# Reading a Helical Binder Against a Winged-Helix Target, One Substitution at a Time

The target is an HTH hxlR-type domain-containing protein from Bacteroidota; proteins of this family are typically DNA-binding transcription regulators. The sequence used here may be one domain of it.

Target sequence: MENIEKRCPVEVAVELLGGKWKLPIIHALVKNSPKRFKELEREITGITPTVLTAQLRMLESARLVKREVYATVPPTVEYSLTDLGKSTQVMILELEKWGAFYQHTKSALDDAV

The binder is a 63-residue helical minibinder, and its starting sequence is the first working design.

Starting binder: MEKKYTLEEVKEALGSRLDEYYDYLIDELQENGGLLTKEEIIKIFSKLDKKALEAAEKAFKKQ

A model of the two together, with the target as the first chain:
């Protein structure tokens, strides 16, 4: 529990946001919020409902995503970013920019040989 | 006419097992006007995992 205060901040970010699915989920919610479960499932290619459930629970526990329940019949459940979750937007955009730069740079280097 | 099930009826049949699948199920219910047949329930749970399918079959496919 107290170990998080002594950890490298980059390691904390990677632990919270790492893996195949968390950044795509946050990115989807940055683009358009709120979203229902099946909207997220449809937008994130290859994710299963079971995996999406687990990822959303982790993001909720990390206080990056909030789940809101509305008293319709049947109930409506929507997911959106918390203020803390929204603060990741700049980092995600920079990761996207660098990823795109790397892809183009790597492709050009491979072609030059 | 096929019997159709409300969310409350599905919750009663599946109990706490539903917790893992709730958000998916309620979206399916909304897309179907708040009701599902037992065949639709079985099909939905077959897409989740084997335990979910077995639970749904035990609860709804007795005959």
């Amino acid at each position: 529990m107290e170990n998080i205060e002594k950890r490298c901040p980059v390691e904390v970010a990677v632990e919270l946001l790492g893996g195949k699915w968390k950044l795509p989920i946050i990115h989807a919610l940055v683009k358009n919020s709120p979203k229902r479960f099946k909207e997220l499932e449809r937008e994130i290619t290859g994710i299963t409902p079971t995996v999406l459930t687990a990822q959303l629970r982790m993001l909720e526990s990390a206080r990056l995503v909030k789940r809101e329940v509305y008293a319709t019949v049947p109930p409506t459940v929507e997911y959106s970013l918390t203020d803390l979750g929204k603060s990741t937007q700049v980092m995600i955009l920079e990761l996207e920019k660098w990823g795109a730069f790397y892809q183009h740079t790597k492709s050009a280097l491979d072609d030059a040989v | 006419m096929e019997k159709k099930y409300t969310l409350e009826e599905v919750k009663e049949a599946l109990g706490s097992r539903l917790d893992e699948y709730y958000d998916y199920l309620i979206d399916e219910l909304q897309e179907n006007g708040g009701l599902l047949t037992k065949e639709e329930i079985i099909k939905i749970f077959s897409k989740l995992d084997k335990k979910a399918l077995e639970a749904a079959e035990k609860a709804f496919k007795k005959q």

The target's site combines helix residues (Phe37, Lys38, Glu41, Arg42, Pro49, Thr50, Thr53), strand residues (Arg67, Val77, Tyr79) and loop residues (Arg36, Pro74, Pro75). It is greasy in places and strongly positive in others. The binder's helix 2 supplies most of the contacts. Leu7 on helix 1 reaches target Pro75, and Leu48 on helix 3 reaches target Pro49.

Structures and outcomes alike are computed here; nothing has been measured at the bench.

Each trial changes the working design, and a variant replaces it only if it is predicted to be better.

## Trial 1: Asp23 to Ala, Asp27 to Tyr

Both residues sit on helix 2. Asp23 packs on target Phe37, Val77 and Tyr79, forms a salt bridge with Arg67 and hydrogen-bonds to Tyr79. Asp27 packs on Arg36 and Lys38, and its side chain hydrogen-bonds to the backbone of Phe37 and Lys38.

The double variant is probably a much worse binder, so the starting design stays. The prediction settles on no reliable placement for it. A likely reason is that two negative charges leave a positively charged patch.

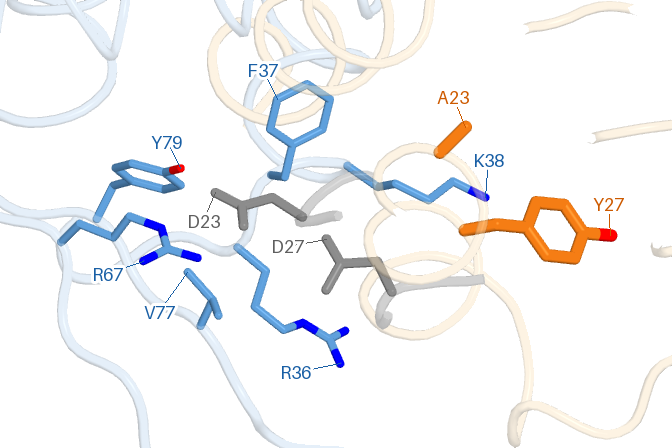
Asp23 to Ala and Asp27 to Tyr, laid onto the earlier design's pose near target Arg36, Lys38, Arg67 and Tyr79, with old side chains gray, new ones orange and target residues blue. The close-ups each come from a single predicted structure, whose polar contacts are dashed; some don't hold up in repeat predictions, and the text doesn't count them.

## Trial 2: Ile26 to Val, Leu48 to Trp

Ile26, on helix 2, packs on target Val77. Leu48, on helix 3, packs on target Pro49.

The model says this pair strengthens the interface with the target, and both substitutions carry forward. Trp48 now covers Phe37, Pro49 and Thr50, and its backbone hydrogen-bonds to Thr50. Val26 shifts to Pro75, and the binder's Lys47 gains contact with Pro49. The broad aromatic ring probably helps by covering more surface than Leu, though the trial doesn't separate the two changes.

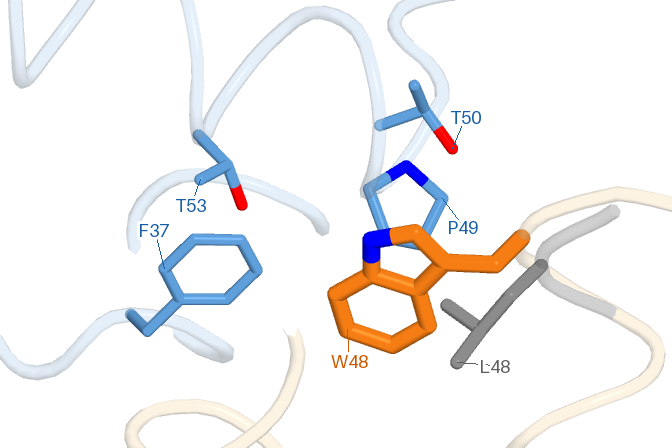
Leu48 to Trp beside target Phe37, Pro49, Thr50 and Thr53.

## Trial 3: Leu7 to Ala, Gln30 to Phe, Lys43 to Glu

Leu7 packs on target Pro75. Gln30, on helix 2, packs on Pro74 and hydrogen-bonds to Arg36, Thr76 and the backbone of Pro74 and Pro75. Lys43, on helix 3, has no steady target contact.

Examined for binding to the target, the triple variant shows a predicted loss relative to the working design, which stays. No dependable pose emerges. Phe cannot replace the side-chain hydrogen bonds of Gln, and Ala offers less greasy surface than Leu; either could contribute.

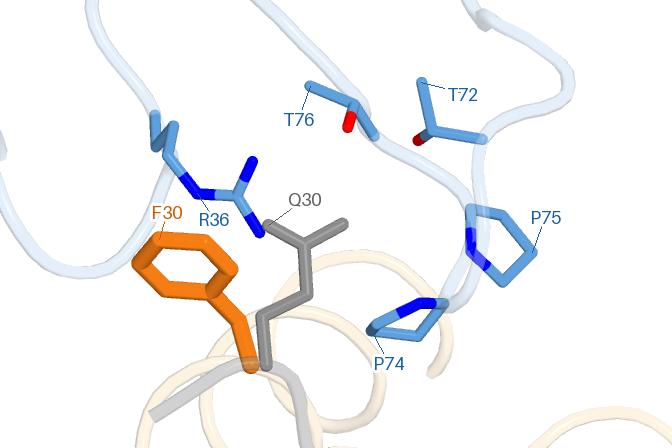
Gln30 to Phe near target Arg36, Pro74, Pro75 and Thr76.

## Trial 4: Lys47 to Trp, Trp48 to Leu

These neighbors lie on helix 3. Lys47 packs on target Pro49; Trp48 packs on Phe37, Pro49 and Thr50, with a backbone hydrogen bond to Thr50.

With both in the sequence, affinity is expected to be lower, and the working design is kept. Trp47 finds no steady contact. Leu48 keeps Pro49 and the backbone bond but loses Phe37 and the packing on Thr50, while Val26 lets go of Pro75. The smaller side chain at 48 probably covers too little.

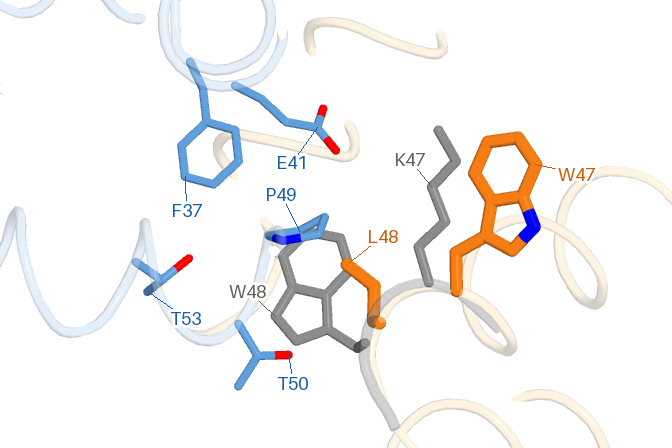
Lys47 to Trp and Trp48 to Leu around target Phe37, Glu41, Pro49 and Thr50.

## Trial 5: Asp23 to Asn, Leu29 to Phe

Asp23 holds its salt bridge with target Arg67, its hydrogen bond to Tyr79 and its packing on Phe37, Val77 and Tyr79. Leu29, also on helix 2, packs on Pro74.

This is probably a worse binder, and neither substitution is kept. The variant has no trustworthy pose to read. Asn is close to Asp in size but uncharged, so a lost salt bridge with Arg67 is a plausible cause; Phe29 may share the blame.

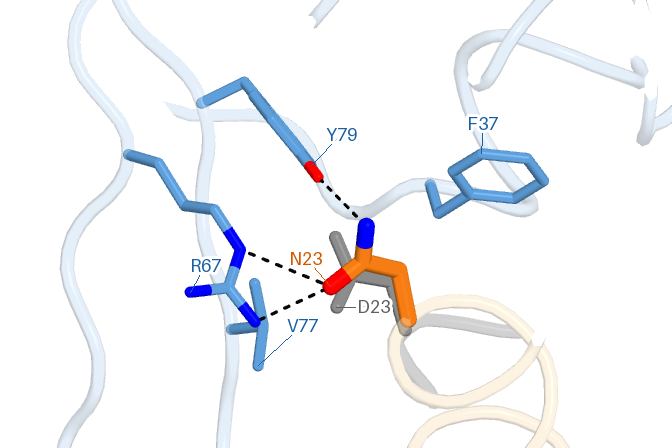
Asp23 to Asn near target Phe37, Arg67, Val77 and Tyr79.

## Trial 6: Asp19 to Asn, Glu20 to Lys, Tyr24 to Asp

All three are on helix 2. Asp19 makes only marginal contact with target Arg57, and Glu20 little more with Thr53 and Arg57. Tyr24 packs on Phe37, Lys38 and Pro49.

The model says the trio greatly weakens the interface with the target, so the working design is unchanged. The placement is too uncertain to give new contacts. Swapping an aromatic ring for a small charged group beside Phe37 and Pro49 is a likely problem, and Lys20 also puts positive charge near Arg57.

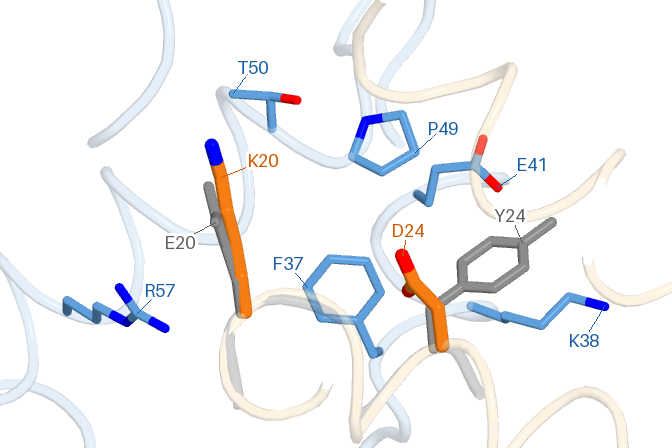
Glu20 to Lys and Tyr24 to Asp, laid onto the earlier design's pose near target Phe37, Lys38, Pro49 and Arg57.

## Trial 7: Gln30 to Ser, Trp48 to Tyr

Gln30 has its hydrogen bonds to target Arg36, Thr76 and the backbone of Pro74 and Pro75, plus packing on Pro74. Trp48 covers Phe37, Pro49 and Thr50.

Examined for binding to the target, the pair shows a predicted gain over the working design, and both changes are adopted. Ser30 keeps only the bond to Arg36. Tyr48 gives up Phe37 but retains Pro49, Thr50 and the backbone bond. Elsewhere, Tyr22 now packs on Pro75 and Asp27 forms a salt bridge with Arg36. These new contacts may outweigh the lost ones.

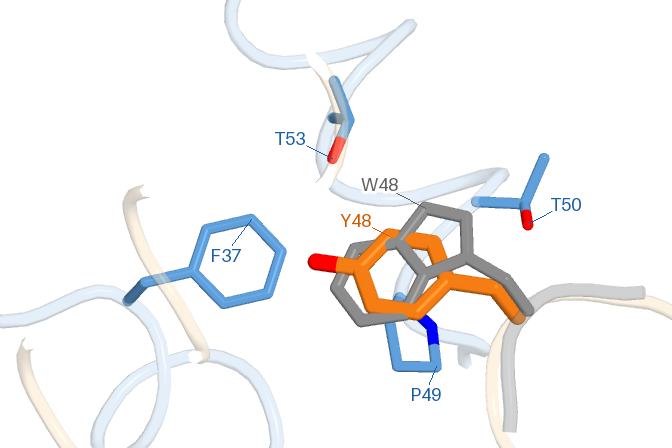
Trp48 to Tyr beside target Phe37, Pro49, Thr50 and Thr53.

## Trial 8: Asp27 to Trp, Ser30 to Phe

Asp27 pairs with target Arg36, packs on Arg36 and Lys38, and bonds to the backbone of Phe37 and Lys38. Ser30 hydrogen-bonds to Arg36.

Once both are in the sequence, affinity is predicted to be much lower, and the working design stands. The model commits to no clear pose. Two bulky aromatics replace polar side chains that both engage Arg36, a probable mismatch.

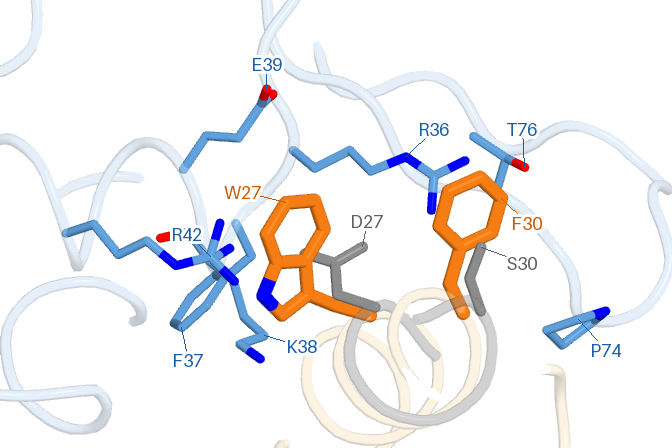
Asp27 to Trp and Ser30 to Phe, laid onto the earlier design's pose near target Arg36, Phe37, Lys38 and Pro74.

## Trial 9: Tyr22 to Ile, Asp23 to Trp, Leu29 to Lys

Tyr22 packs on target Pro75 and Val77, Asp23 engages Arg67 and Tyr79 as before, and Leu29 packs on Pro74.

The triple variant is probably a far worse binder and is set aside. Its contacts can't be read with confidence. The loss of Asp23's negative charge beside Arg67 is one likely contributor among three.

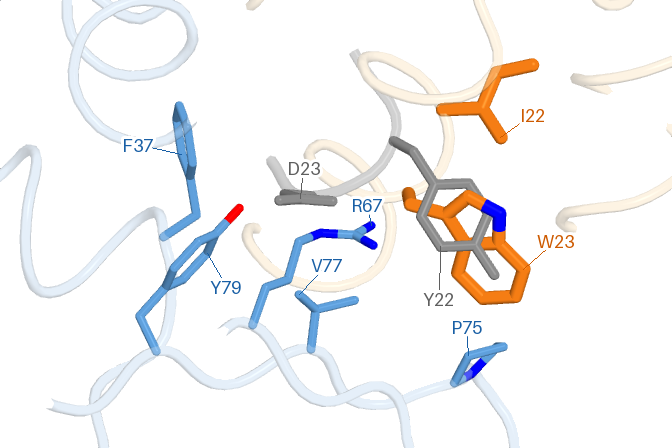
Tyr22 to Ile and Asp23 to Trp, laid onto the earlier design's pose near target Arg67, Pro75, Val77 and Tyr79.

## Trial 10: Tyr24 to Val, Asp27 to Asn

Tyr24 packs on target Phe37, Lys38 and Pro49. Asp27 has its Arg36 salt bridge, its packing on Arg36 and Lys38, and its two bonds to the target's backbone.

The model says the pair weakens the interface with the target severely, leaving the working design in place. Here the contacts are legible. Val24 reaches only Phe37. Asn27 keeps both backbone bonds and Lys38 but loses Arg36, as expected for an uncharged side chain. Glu28 gains packing on Lys38, apparently too little to compensate.

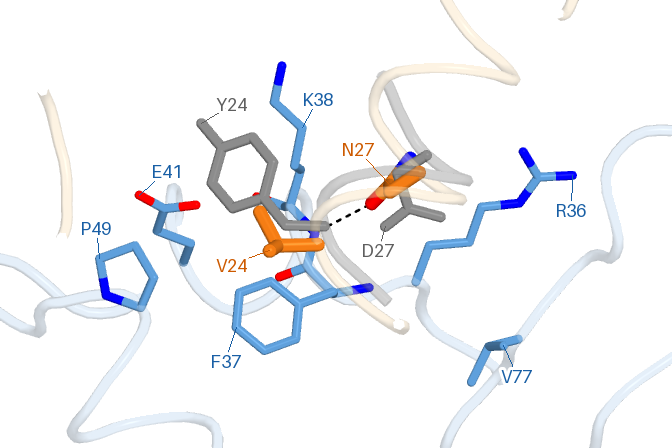
Tyr24 to Val and Asp27 to Asn near target Arg36, Phe37, Lys38 and Pro49.

## Trial 11: Asp23 to Ile, Val26 to Trp, Glu31 to His

Asp23 pairs with target Arg67, Val26 packs on Pro75, and Glu31 packs on Lys38 while forming salt bridges with Lys38 and Arg42.

Examined for binding to the target, this variant shows a large predicted loss relative to the working design, which remains. No settled pose is available. Two acidic side chains that face basic target residues are gone, which probably matters.

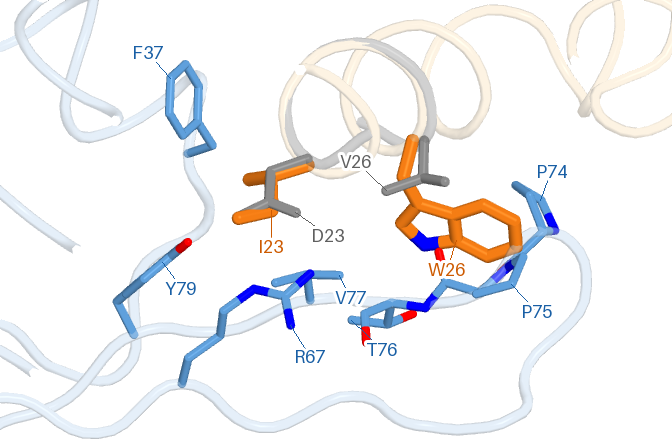
Asp23 to Ile and Val26 to Trp, laid onto the earlier design's pose near target Arg67, Pro75, Val77 and Tyr79.

## Trial 12: Asp27 to Glu, Tyr48 to Ile, Lys62 to Glu

Asp27 makes its usual contacts with target Arg36, Phe37 and Lys38. Tyr48 packs on Pro49 and Thr50, with a backbone bond to Thr50. Lys62, in a loop, has no steady contact.

With all three in place, affinity is expected to be much lower, and none is kept. Glu27 still packs on Arg36 and Lys38 but loses the salt bridge and the bond to Phe37's backbone. Ile48 keeps only Pro49. Tyr22 and Val26 leave Pro75, and Asp23 no longer packs on Tyr79. A few new contacts, such as Asp49 to Thr50, don't offset this. Glu's extra length may fit poorly at 27.

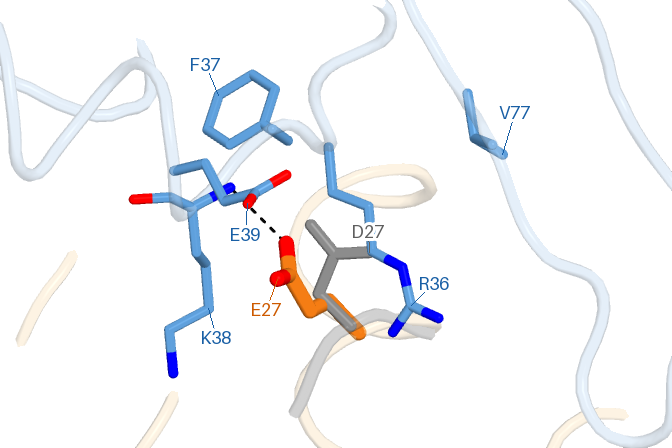
Asp27 to Glu near target Arg36, Phe37, Lys38 and Val77.

## Trial 13: Leu29 to Met, Ile44 to Val, Asp49 to Asn

Leu29 packs on target Pro74. Ile44, on helix 3, has no steady target contact, and Asp49, in a loop, only grazes Thr50.

This is probably a better binder, and all three substitutions join the working design. Yet the contacts hardly move: Met29 still packs on Pro74, and the other two positions behave as before. The interface doesn't explain the gain.

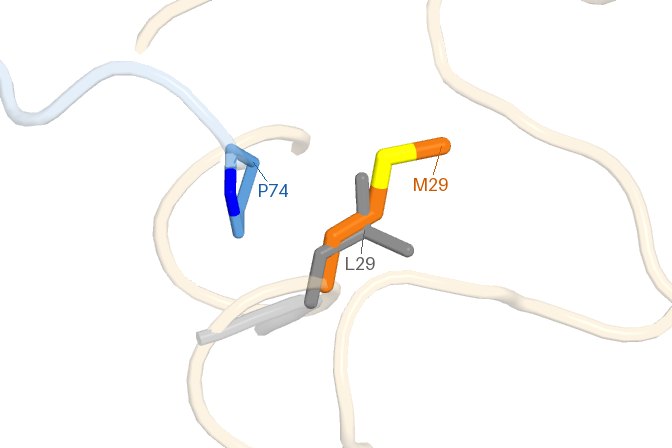
Leu29 to Met against target Pro74.

## Trial 14: Glu20 to Gln, Lys47 to Arg

Glu20 lies at the edge of the interface, near target Thr50 and Thr53. Lys47 packs on Pro49.

The model says the pair leaves the interface with the target about as strong as before, so the working design is retained. Arg47 keeps Pro49 and adds a salt bridge with Glu41, a natural pairing of opposite charges, but no net benefit is predicted. Gln20 remains marginal.

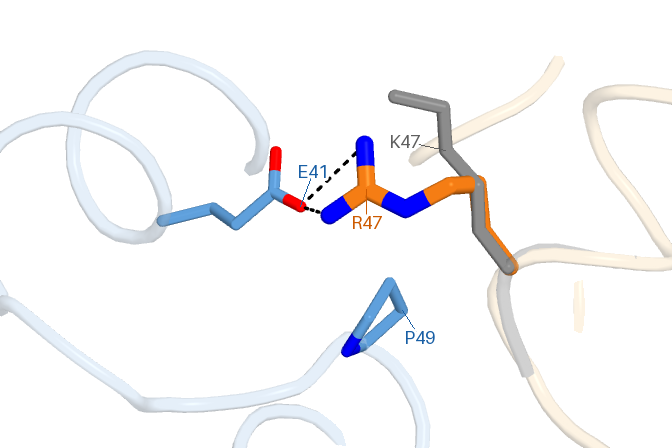
Lys47 to Arg near target Glu41 and Pro49.

## Trial 15: Tyr22 to Leu, Asp27 to His

Tyr22 packs on target Pro75 and Val77; Asp27 engages Arg36, Phe37 and Lys38.

Examined for binding to the target, the pair shows a large predicted loss relative to the working design, which stays. The pose is unresolved. His lacks the negative charge that Asp offers Arg36, a likely part of the problem.

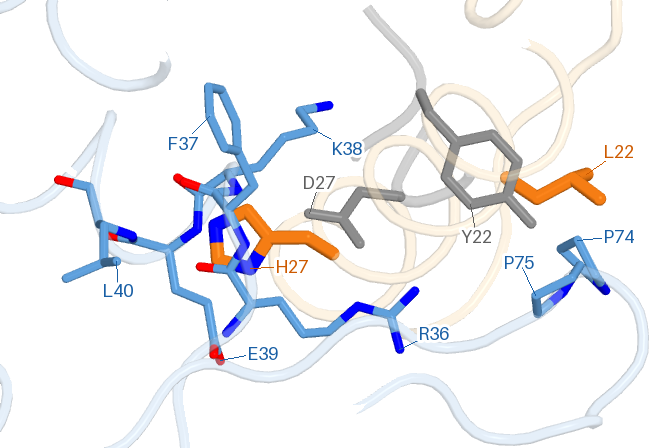
Tyr22 to Leu and Asp27 to His, laid onto the earlier design's pose near target Arg36, Phe37, Lys38 and Pro75.

## Trial 16: Leu7 to Val, Lys47 to Arg

Leu7 packs on target Pro75, and Lys47 on Pro49.

With both in the sequence, affinity is predicted to be essentially unchanged, and the working design is kept. Val7 still packs on Pro75, as another greasy side chain plausibly would. Arg47 again pairs with Glu41, and Tyr48 gains a hydrogen bond to Thr53, without a predicted advantage.

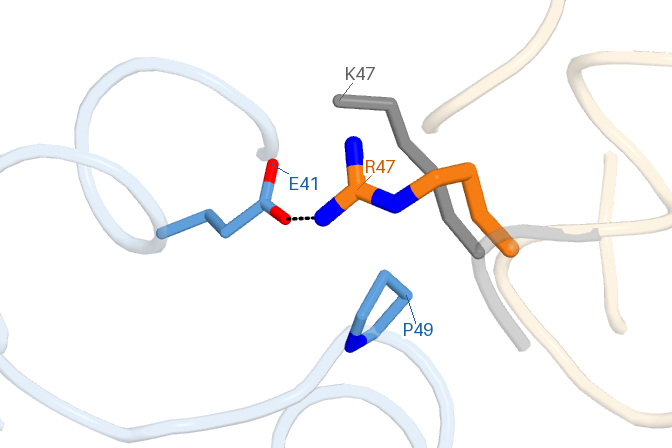
Lys47 to Arg, paired with Leu7 to Val, near target Glu41 and Pro49.

## Trial 17: Glu20 to Asp, Asp27 to Glu, Tyr48 to Thr

Glu20 is marginal near target Thr50 and Thr53. Asp27 holds Arg36, Lys38 and the backbone of Phe37 and Lys38. Tyr48 packs on Pro49 and Thr50.

The variant is probably a far worse binder, and the working design stands. Asp20 gains a salt bridge with Arg57 and a backbone bond to Thr53. Glu27 keeps its backbone bonds but not the Arg36 salt bridge, Thr48 hardly meets Pro49 or Thr50, and Glu31 loses Arg42. The small Thr probably can't replace an aromatic ring.

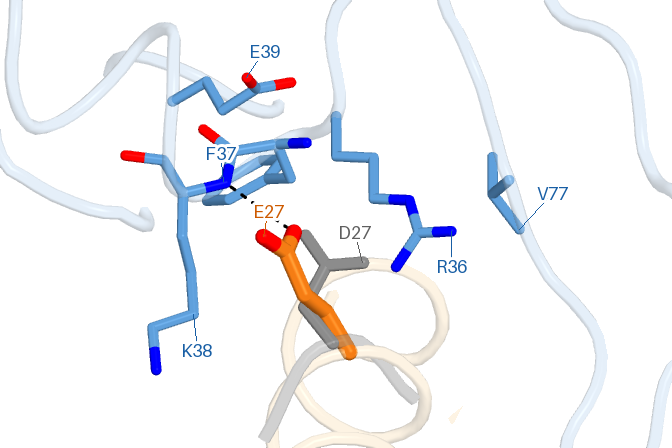
Asp27 to Glu near target Arg36, Phe37, Lys38 and Val77.

## Trial 18: Asp23 to Asn, Tyr24 to Asp

Asp23 bridges to target Arg67 and bonds to Tyr79; Tyr24 packs on Phe37, Lys38 and Pro49.

The model says this pair weakens the interface with the target by a wide margin, so neither is adopted. Again no firm pose appears. One substitution removes a charge beside Arg67 and the other removes an aromatic ring from a greasy spot; either or both could be responsible.

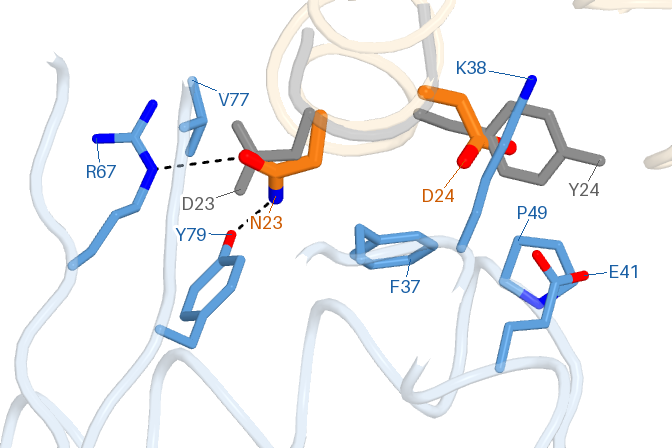
Asp23 to Asn and Tyr24 to Asp near target Phe37, Lys38, Pro49, Arg67 and Tyr79.

## The final design

The best design overall is the one set in trial 13, predicted to be far better than the start. It differs by Ile26 to Val, Leu29 to Met, Gln30 to Ser, Ile44 to Val, Leu48 to Tyr and Asp49 to Asn.

Final binder: MEKKYTLEEVKEALGSRLDEYYDYLVDEMSENGGLLTKEEIIKVFSKYNKKALEAAEKAFKKQ

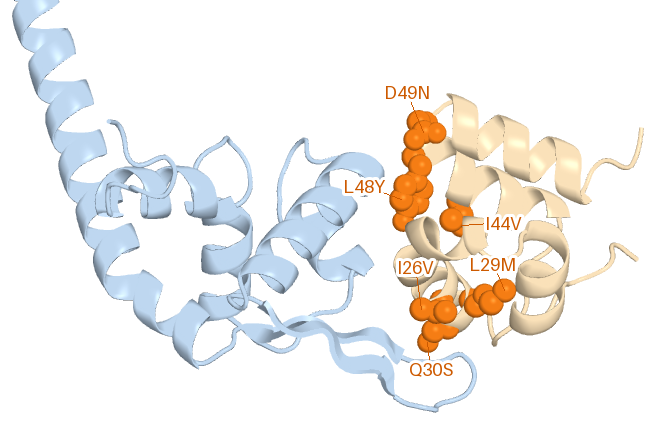
The whole final complex, with the target pale blue, the binder pale orange and the side chains that differ from the start shown as orange spheres.

## What this target wants from a binder

The predictions favor acidic side chains on helix 2 facing the target's basic residues. Asp23 serves Arg67 and Tyr79, and every replacement tried (Ala, Asn, Trp, Ile) came out worse. Asp27 serves Arg36, Lys38 and the nearby backbone, and there even Glu fared badly, so both charge and length seem to matter. Glu31 faces Lys38 and Arg42; its one replacement, His, also lost. All these changes came with others, so no single residue's share is proven.

Aromatic side chains suit the greasy surfaces. Tyr24 covers Phe37 and Pro49, and Asp or Val in its place accompanied large losses. Tyr22 covers Pro75 and Val77, where Ile and Leu did no better. At position 48, Trp or Tyr over Pro49 and Thr50 appears preferable to Leu, Ile or Thr.

Around the edge, modest side chains suffice. Position 7 seems to tolerate Leu or Val, position 26 favors Val over a bulky Trp, and position 29 accepts Met against Pro74. Ser fits at 30, while Phe appeared only in losing combinations. Lys or Arg works at 47, but the extra salt bridge with Glu41 brought no predicted gain: an added contact is not automatically an improvement.

What to avoid, on these predictions, is stripping negative charge from positions 23 and 27, or trading the aromatics at 22, 24 and 48 for smaller side chains.